Shaping a nanobody against the C-terminal domain of an RNA polymerase alpha subunit

The starting design is a nanobody set against a largely helical patch on an Exiguobacterium protein that contains an RNA polymerase alpha subunit C-terminal domain.

Target sequence: MQKRAETDLFLVLAKPAQRALSEHGVTTLQMLETYREDELLQWHGIGPSSIPKLRQLLAEQGLTFHT

Starting nanobody: QVQLQESGGGLEQPGGSLRLSCATSGVLVSNYNMGWYRQAPGKQRELVATFLKIGLIGYADFVEGRFTISRDNAKNTVYLQMNGLRPEDTAVYYCHALKLLPGTSGADEYWGQGTQVTVSS

In silico complex, binder last:
């Protein structure tokens, strides 16, 4: 079995959001801690529905977006 | 001891259907991110569908609406309903359970032994 990448969890996002994360080089949940939610919303493909999902994914690992 | 036991694979004709089951013991499926992966001969393992602990569901593009993942917490079982089967769906299908640990340390990760799905050409 090949090792699973954390980006597999992003499958729950809409495809434009998945592409946006990939284009910005986001390959782990921990990388998202360096961004504020309003910064992500500026990315083409990231809409308001993506933020609650990402927040939930981060919270499961004890992480949060940058404040 | 954690065990993920897949069943329901087999031989089907194109356009046919199969329902895969992952009967789980030793952990509660409701506490894990559950998923189905597949690996065809000569290809890398690939994610098919996921049912996250928090209830969000995702499907790989190649599924094209043909498969449905579901979770039955009372039976501690996850399913993959596979409709519209094609020869390229031929692969071993693996059940996967993942719980990421807080603070970026490791994860609790379990794999089943796999069930073969074969779709004739």
């Amino acid at each position: 079995m090949q090792k699973r990448a954390e980006t597999d969890l992003f499958l729950v996002l809409a495809k434009p959001a998945q592409r946006a994360l990939s284009e910005h080089g986001v390959t782990t949940l921990q990388m998202l801690e360096t961004y504020r939610e309003d910064e992500l919303l500026q990315w083409h493909g990231i809409g308001p529905s993506s933020i609650p999902k990402l927040r939930q994914l981060l919270a499961e690992q004890g992480l949060t977006f940058h404040t | 001891q954690v065990q993920l036991q897949e069943s329901g694979g087999g031989l089907e004709q194109p356009g046919g259907s199969l329902r895969l089951s992952c009967a789980t013991s030793g952990v509660l499926v409701s506490n894990y991110n559950m998923g189905w992966y597949r690996q065809a001969p000569g290809k890398q393992r690939e994610l098919v569908a996921t049912f996250l602990k928090i209830g969000l569901i995702g499907y790989a593009d190649f599924v094209e609406g043909r498969f449905t993942i579901s979770r039955d917490n009372a039976k501690n079982t996850v399913y993959l309903q596979m409709n519209g089967l094609r020869p390229e769906d031929t692969a071993v299908y693996y059940c996967h359970a993942l719980k990421l640990l807080p603070g970026t340390s490791g994860a609790d990760e379990y794999w089943g032994q796999g069930t073969q799905v074969t779709v004739s050409s």

Residues are numbered sequentially along each chain, without an antibody numbering scheme. The nanobody's N33, L47, T50, L52 and L56 cover the target's hydrophobic L9, L11 and V12. Its Y37 hydrogen-bonds to target D8, while Y59 and D61 hold target K15 through a backbone hydrogen bond and a salt bridge, respectively. Binder I54 rests on target Q56, and binder L100 on target Q61.

All structures and outcomes here are model predictions, plausible but untested by experiment. Each step mutates the template, meaning the best design so far.

Step 1. T50R with Y59K is predicted to be strongly deleterious. The model cannot place this variant reliably, so its contacts are unknown. In the template, binder T50 in CDR2 sits against target L11, and binder Y59 bonds to target K15. A long, charged arginine may fit poorly beside the leucine, and the new lysine may repel K15.

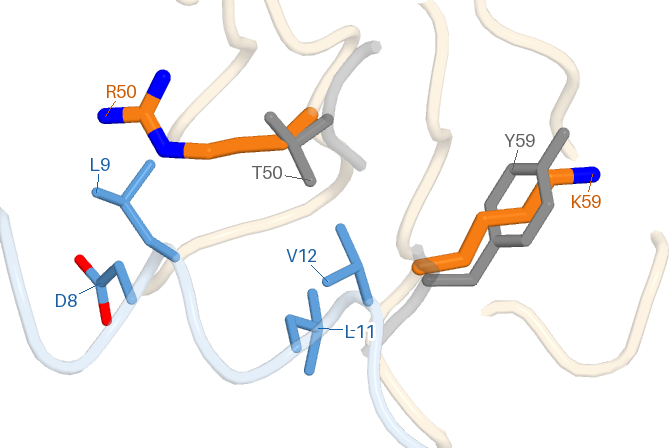
T50R and Y59K near target D8, L9, L11 and V12, with old side chains in gray, new ones in orange and target residues in blue. In every panel, a dashed line is a polar contact in that particular model; the text follows the consensus of the predictions, so the two can differ.

Step 2. I54T with P102V is expected to help greatly, and this becomes the template. In CDR2, the smaller threonine only grazes target Q56, where isoleucine lay against it. In CDR3, valine turns proline's faint contact with target Q61 into a firm one. Binder N33 also gains a hydrogen bond to target E60, and binder L98 and L100 settle against target L9 and E60, respectively. Removing the rigid proline may let the loop seat better, though either mutation could be responsible.

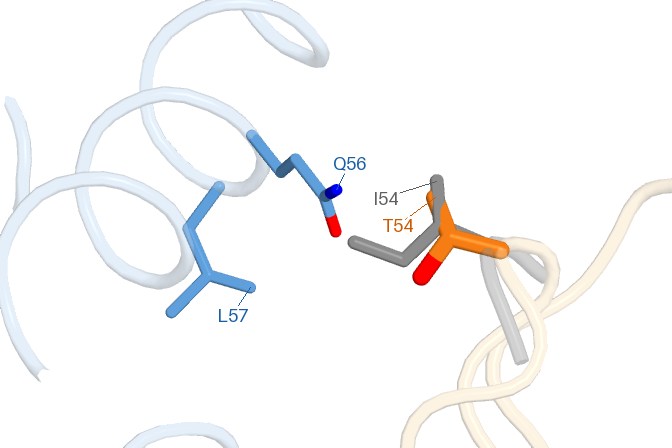
I54T beside target Q56 and L57.

Step 3. N33F with L98V is far inferior by the score, and no dependable pose emerges. Binder N33 in CDR1 both touches target L9 and hydrogen-bonds to E60, a bond phenylalanine's side chain cannot make. In CDR3, valine may be too short to reach target A5 and L9 as leucine does.

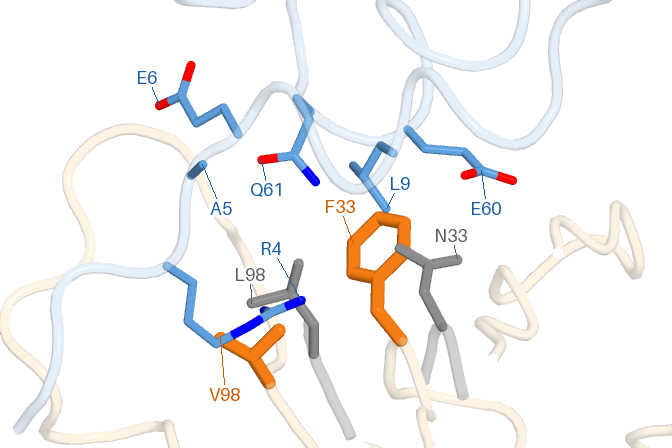
N33F and L98V with target A5, L9, E60 and Q61.

Step 4. L98Y with L100F, both in CDR3, is expected to hurt badly. Binder Y98 leaves target A5 and L9 for R4, while F100 keeps target L9 and Q61 but loses E6 and E60. The whole nanobody shifts, picking up contacts at the target's N-terminus and losing those from binder N33 to L9, T50 to L11 and V102 to Q61. The two rings are probably too bulky together for the original seating.

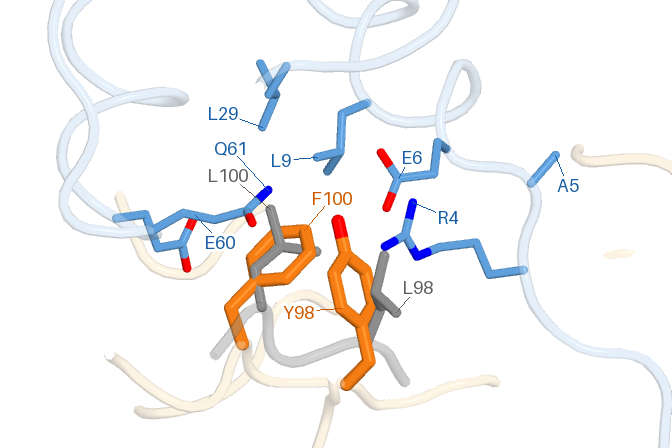
L98Y and L100F with target R4, A5, L9 and Q61.

Step 5. The CDR2 pair L52V and G58A is predicted to be highly deleterious. Binder L52 covers target L9 and V12, whereas valine meets L57 instead. Alanine presses on target L11 and V12, which glycine only brushed. Despite some new contacts, binder T50, D61 and L98 lose their close fit with target L11, K15 and L9, respectively. The added methyl may act as a wedge, or the shorter valine may leave a gap.

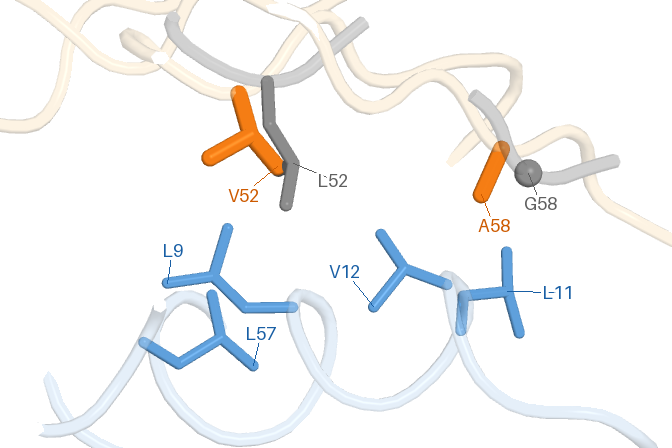
L52V and G58A against target L9, L11, V12 and L57.

Step 6. By the score, T50S with L56F is much inferior. Lacking threonine's methyl group, binder S50 only skims target D8, L11 and V12, while binder F56 touches target V12 and K53 just as leucine does. The looser fit at L11 may contribute, but the contacts do not explain so large a loss.

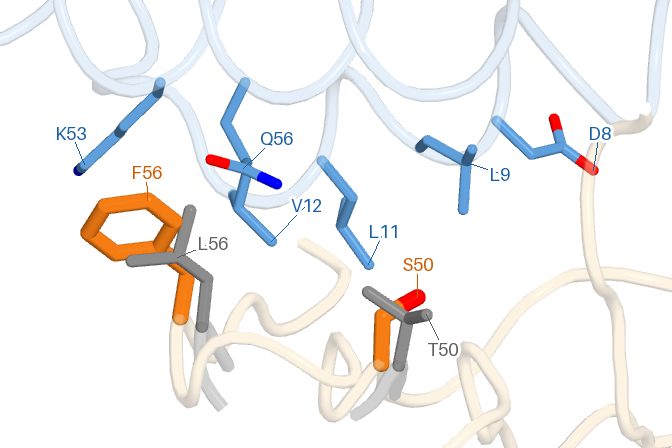
T50S and L56F near target D8, L11, V12 and K53.

Step 7. L56Y with Y59F is predicted to be beneficial, and both are carried forward. Binder Y56 keeps target V12 and K53. Binder F59 makes the backbone hydrogen bond to target K15, which Y59 had in the starting design but lacks in the template, and binder L52 gains target L57. Tyrosine may suit position 56 because its ring can cover valine and the lysine's carbon chain while its hydroxyl tolerates a polar edge. The credit cannot be divided between the two mutations.

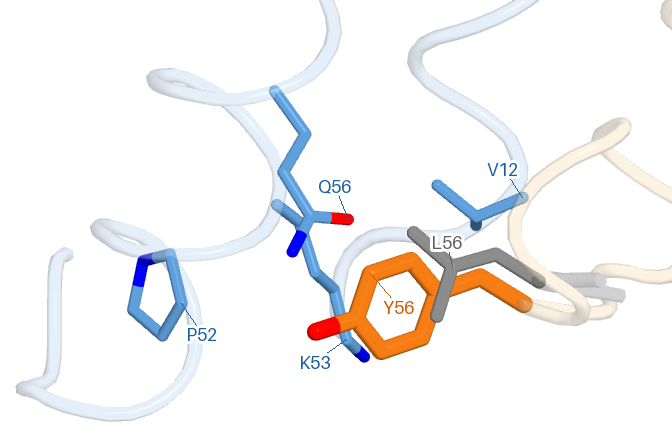
L56Y among target V12, P52, K53 and Q56.

Step 8. I57T with D108Y is superior by the score and becomes the new template. Binder position 57 in CDR2 touches target V12 only lightly with either side chain, and position 108 in CDR3 has no lasting target contact before or after. The contacts leave this gain unexplained.

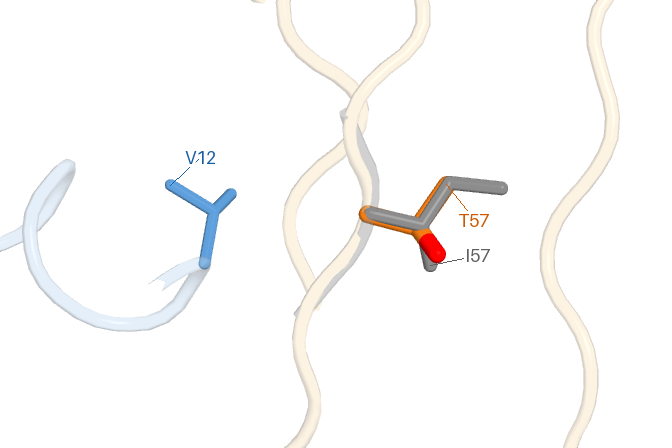
I57T beside target V12.

Step 9. L98M with S105T, both in CDR3, is expected to hurt. Methionine keeps leucine's contacts with target A5 and L9 and adds E6. Binder position 105 stays peripheral, brushing target E6 and Q61 either way and trading M1 for R4 and Q30. An extra contact need not mean a better fit, and flexible methionine may fill this spot less snugly than leucine.

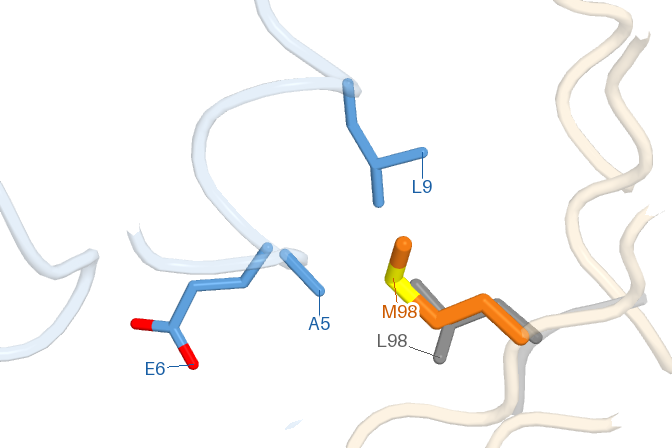
L98M against target A5, E6 and L9.

Step 10. T50Y with L98E is predicted to be severely deleterious, leaving the model unsure where the nanobody sits. Tyrosine is much larger than the threonine that fits against target L11. Glutamate would put a charge against target A5 and L9, close to the acidic E6. Either could plausibly disrupt the interface.

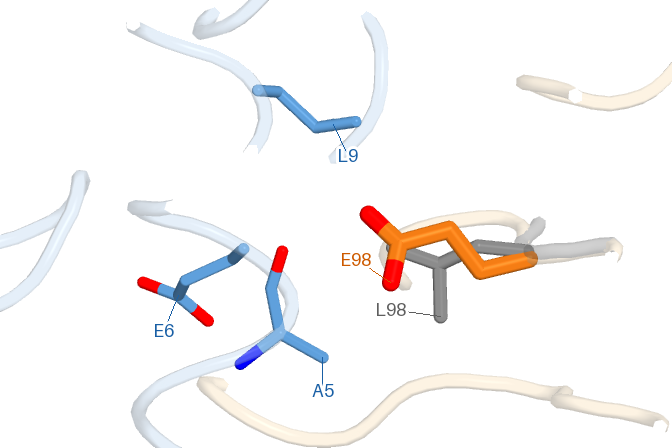
L98E near target A5, E6 and L9, with the variant laid onto the earlier design's pose.

Step 11. S105T with A107S is predicted to be neutral, so the template stands. Binder T105 makes only glancing contact with target Q30 and Q61, and position 107 stays clear of the target. That S105T is tolerated here points toward L98M as the likelier problem in step 9.

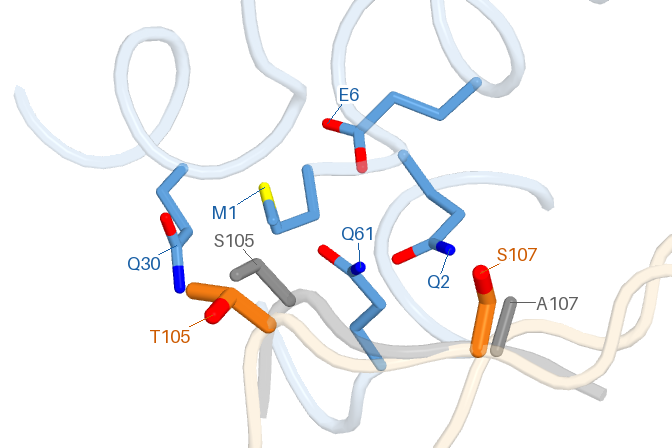
S105T and A107S with target M1, Q2, E6, Q30 and Q61.

Step 12. T54I with G106D comes out inferior by the score. The restored isoleucine lies against target Q56, as threonine does in this template. Aspartate in CDR3 just reaches target Q2, and binder L100 loses target L9. Threonine may better suit the polar glutamine, or replacing the flexible glycine may reshape the loop.

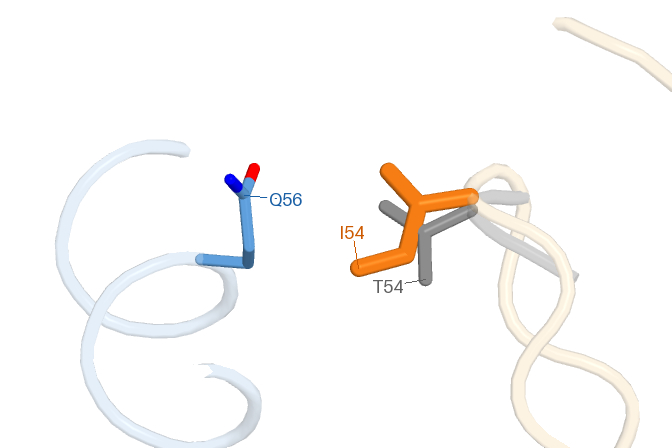
T54I beside target Q56.

Step 13. L52I with L98R is expected to hurt considerably. Binder I52 retains target V12 and L57 but loses L9. Binder R98 also gives up L9, though it stays against target A5, hydrogen-bonds to its backbone and forms a salt bridge with D8. Binder T54 adds a hydrogen bond to target Q56. The new polar bonds apparently cannot make up for removing two leucines from L9.

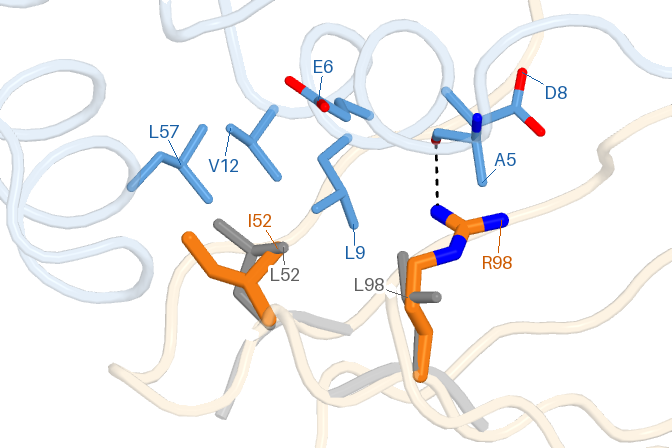
L52I and L98R with target A5, D8, L9, V12 and L57.

Step 14. N31D with A107S is predicted to make little difference, and neither is kept. Binder positions 31 in CDR1 and 107 in CDR3 have no steady contact with the target in either design, which probably explains the tolerance.

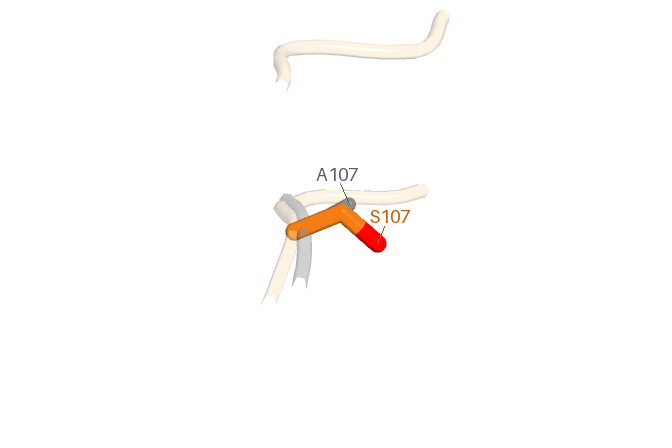
A107S, with no target residue close enough to be drawn.

Step 15. Y56K with L98F is far inferior by the score and yields no trustworthy pose. Lysine would replace the ring covering target V12 and bring a positive charge next to target K53. Phenylalanine may crowd the space by target A5 and L9, as tyrosine may have done in step 4.

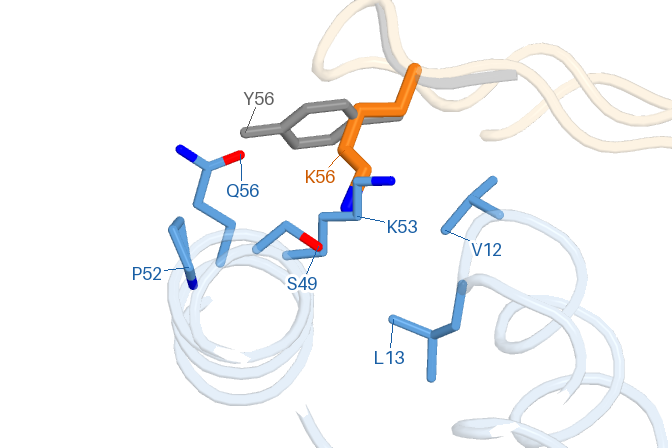
Y56K near target V12, P52, K53 and Q56, with the variant laid onto the earlier design's pose.

Step 16. F59L with L101M is predicted to be neutral and is not adopted. Binder L59 preserves the hydrogen bond to target K15, as befits a bond made through the backbone. Binder M101, like the leucine before it, only skirts target E60 and Q61. Neighbouring L100 gains contact with target E6 and a backbone hydrogen bond to E60, without a clear payoff.

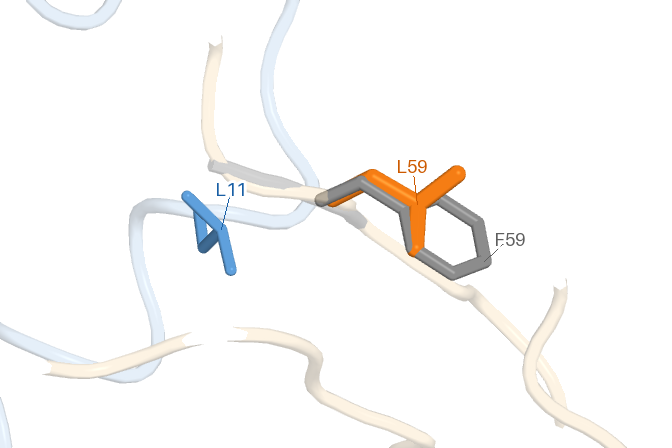
F59L beside target L11.

Step 17. Y56Q with L101F is expected to hurt heavily, and the model finds no convincing placement. Glutamine offers less hydrophobic surface to target V12 and K53 than tyrosine does. Since binder position 101 lies at the fringe, by target E60 and Q61, position 56 is the likelier cause, although a bulky phenylalanine could also disturb CDR3.

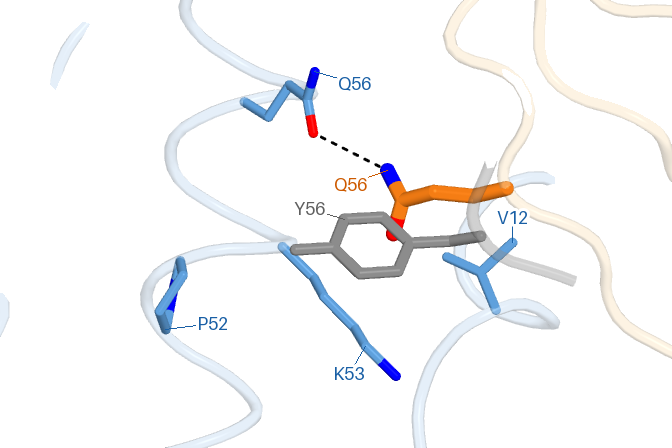
Y56Q among target V12, P52, K53 and Q56.

Step 18. T50S with V102A is about level by the score, leaving the template unchanged. Serine again loosens the contact with target L11, while alanine still reaches target Q61. Binder Y37 moves against target D8, and binder L52 loses target L9 and L57. Tolerance of serine here casts suspicion on L56F in step 6, although the templates differ.

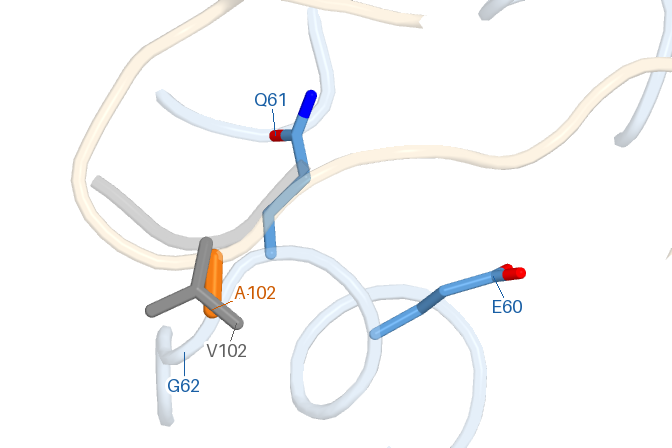
V102A next to target E60, Q61 and G62.

Step 19. Y56L with V102R is predicted to be deleterious. Leucine still touches target V12 and K53, and arginine keeps target Q61 while adding a hydrogen bond to the backbone of target A59. However, binder L52 loses target L57, and binder T54 loses target Q56. The L52 contact arrived with tyrosine in step 7, so Y56 may help seat CDR2, though the arginine could share the blame.

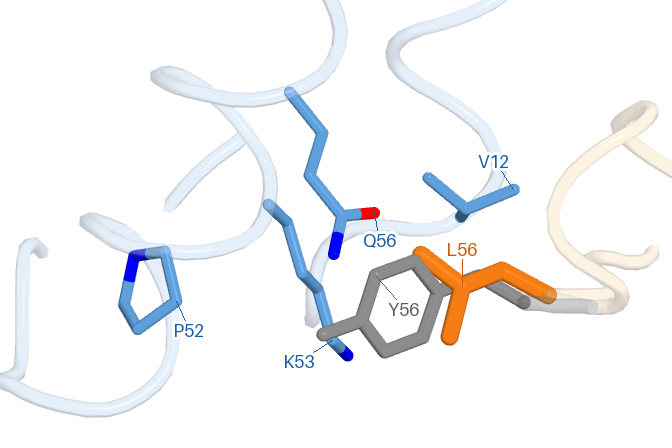
Y56L among target V12, P52, K53 and Q56.

The best design overall is the template from step 8, carrying I54T, L56Y, I57T, Y59F, P102V and D108Y. It is far superior to the start by the score, and its interface is predicted with confidence.

Final nanobody: QVQLQESGGGLEQPGGSLRLSCATSGVLVSNYNMGWYRQAPGKQRELVATFLKTGYTGFADFVEGRFTISRDNAKNTVYLQMNGLRPEDTAVYYCHALKLLVGTSGAYEYWGQGTQVTVSS

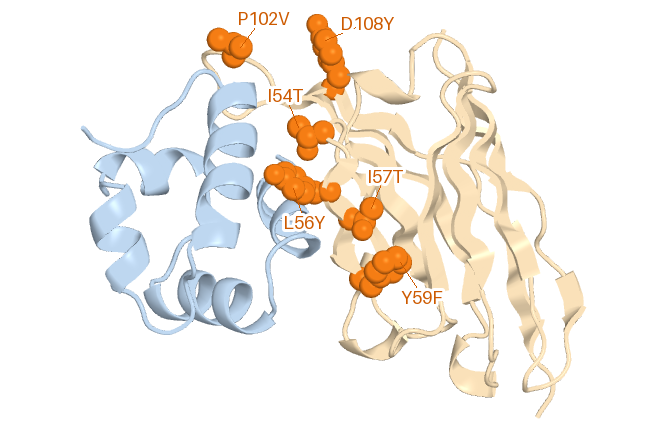
The final complex, with the target in pale blue, the nanobody in pale orange and side chains that differ from the start as orange spheres.

For this target, the predictions favor close-fitting hydrophobic cover over L9, L11 and V12. That means leucines at binder positions 52, 98 and 100, all meeting L9, and a small residue at 50 that joins framework L47 against L11. Every pair that replaces L52 or L98 fares worse. Tyrosine is the preferred residue at binder 56, across target V12 and K53.

Around this core, the favored design keeps polar links from binder N33 to target E60, Y37 to D8 and D61 to K15. Binder 59 bonds to K15 through its backbone and accepts phenylalanine or leucine. Threonine at binder 54 meets target Q56, while valine or alanine at 102 meets target Q61, which also forms a backbone hydrogen bond with binder G103. Binder 31, 105 and 107 appear tolerant of modest changes.

Because all mutations come in pairs, single-position preferences remain inferences. Still, the predictions argue against large residues at binder 50, rings or charges at 98, lysine or glutamine at 56, and trading hydrophobic cover of target L9 for extra polar bonds.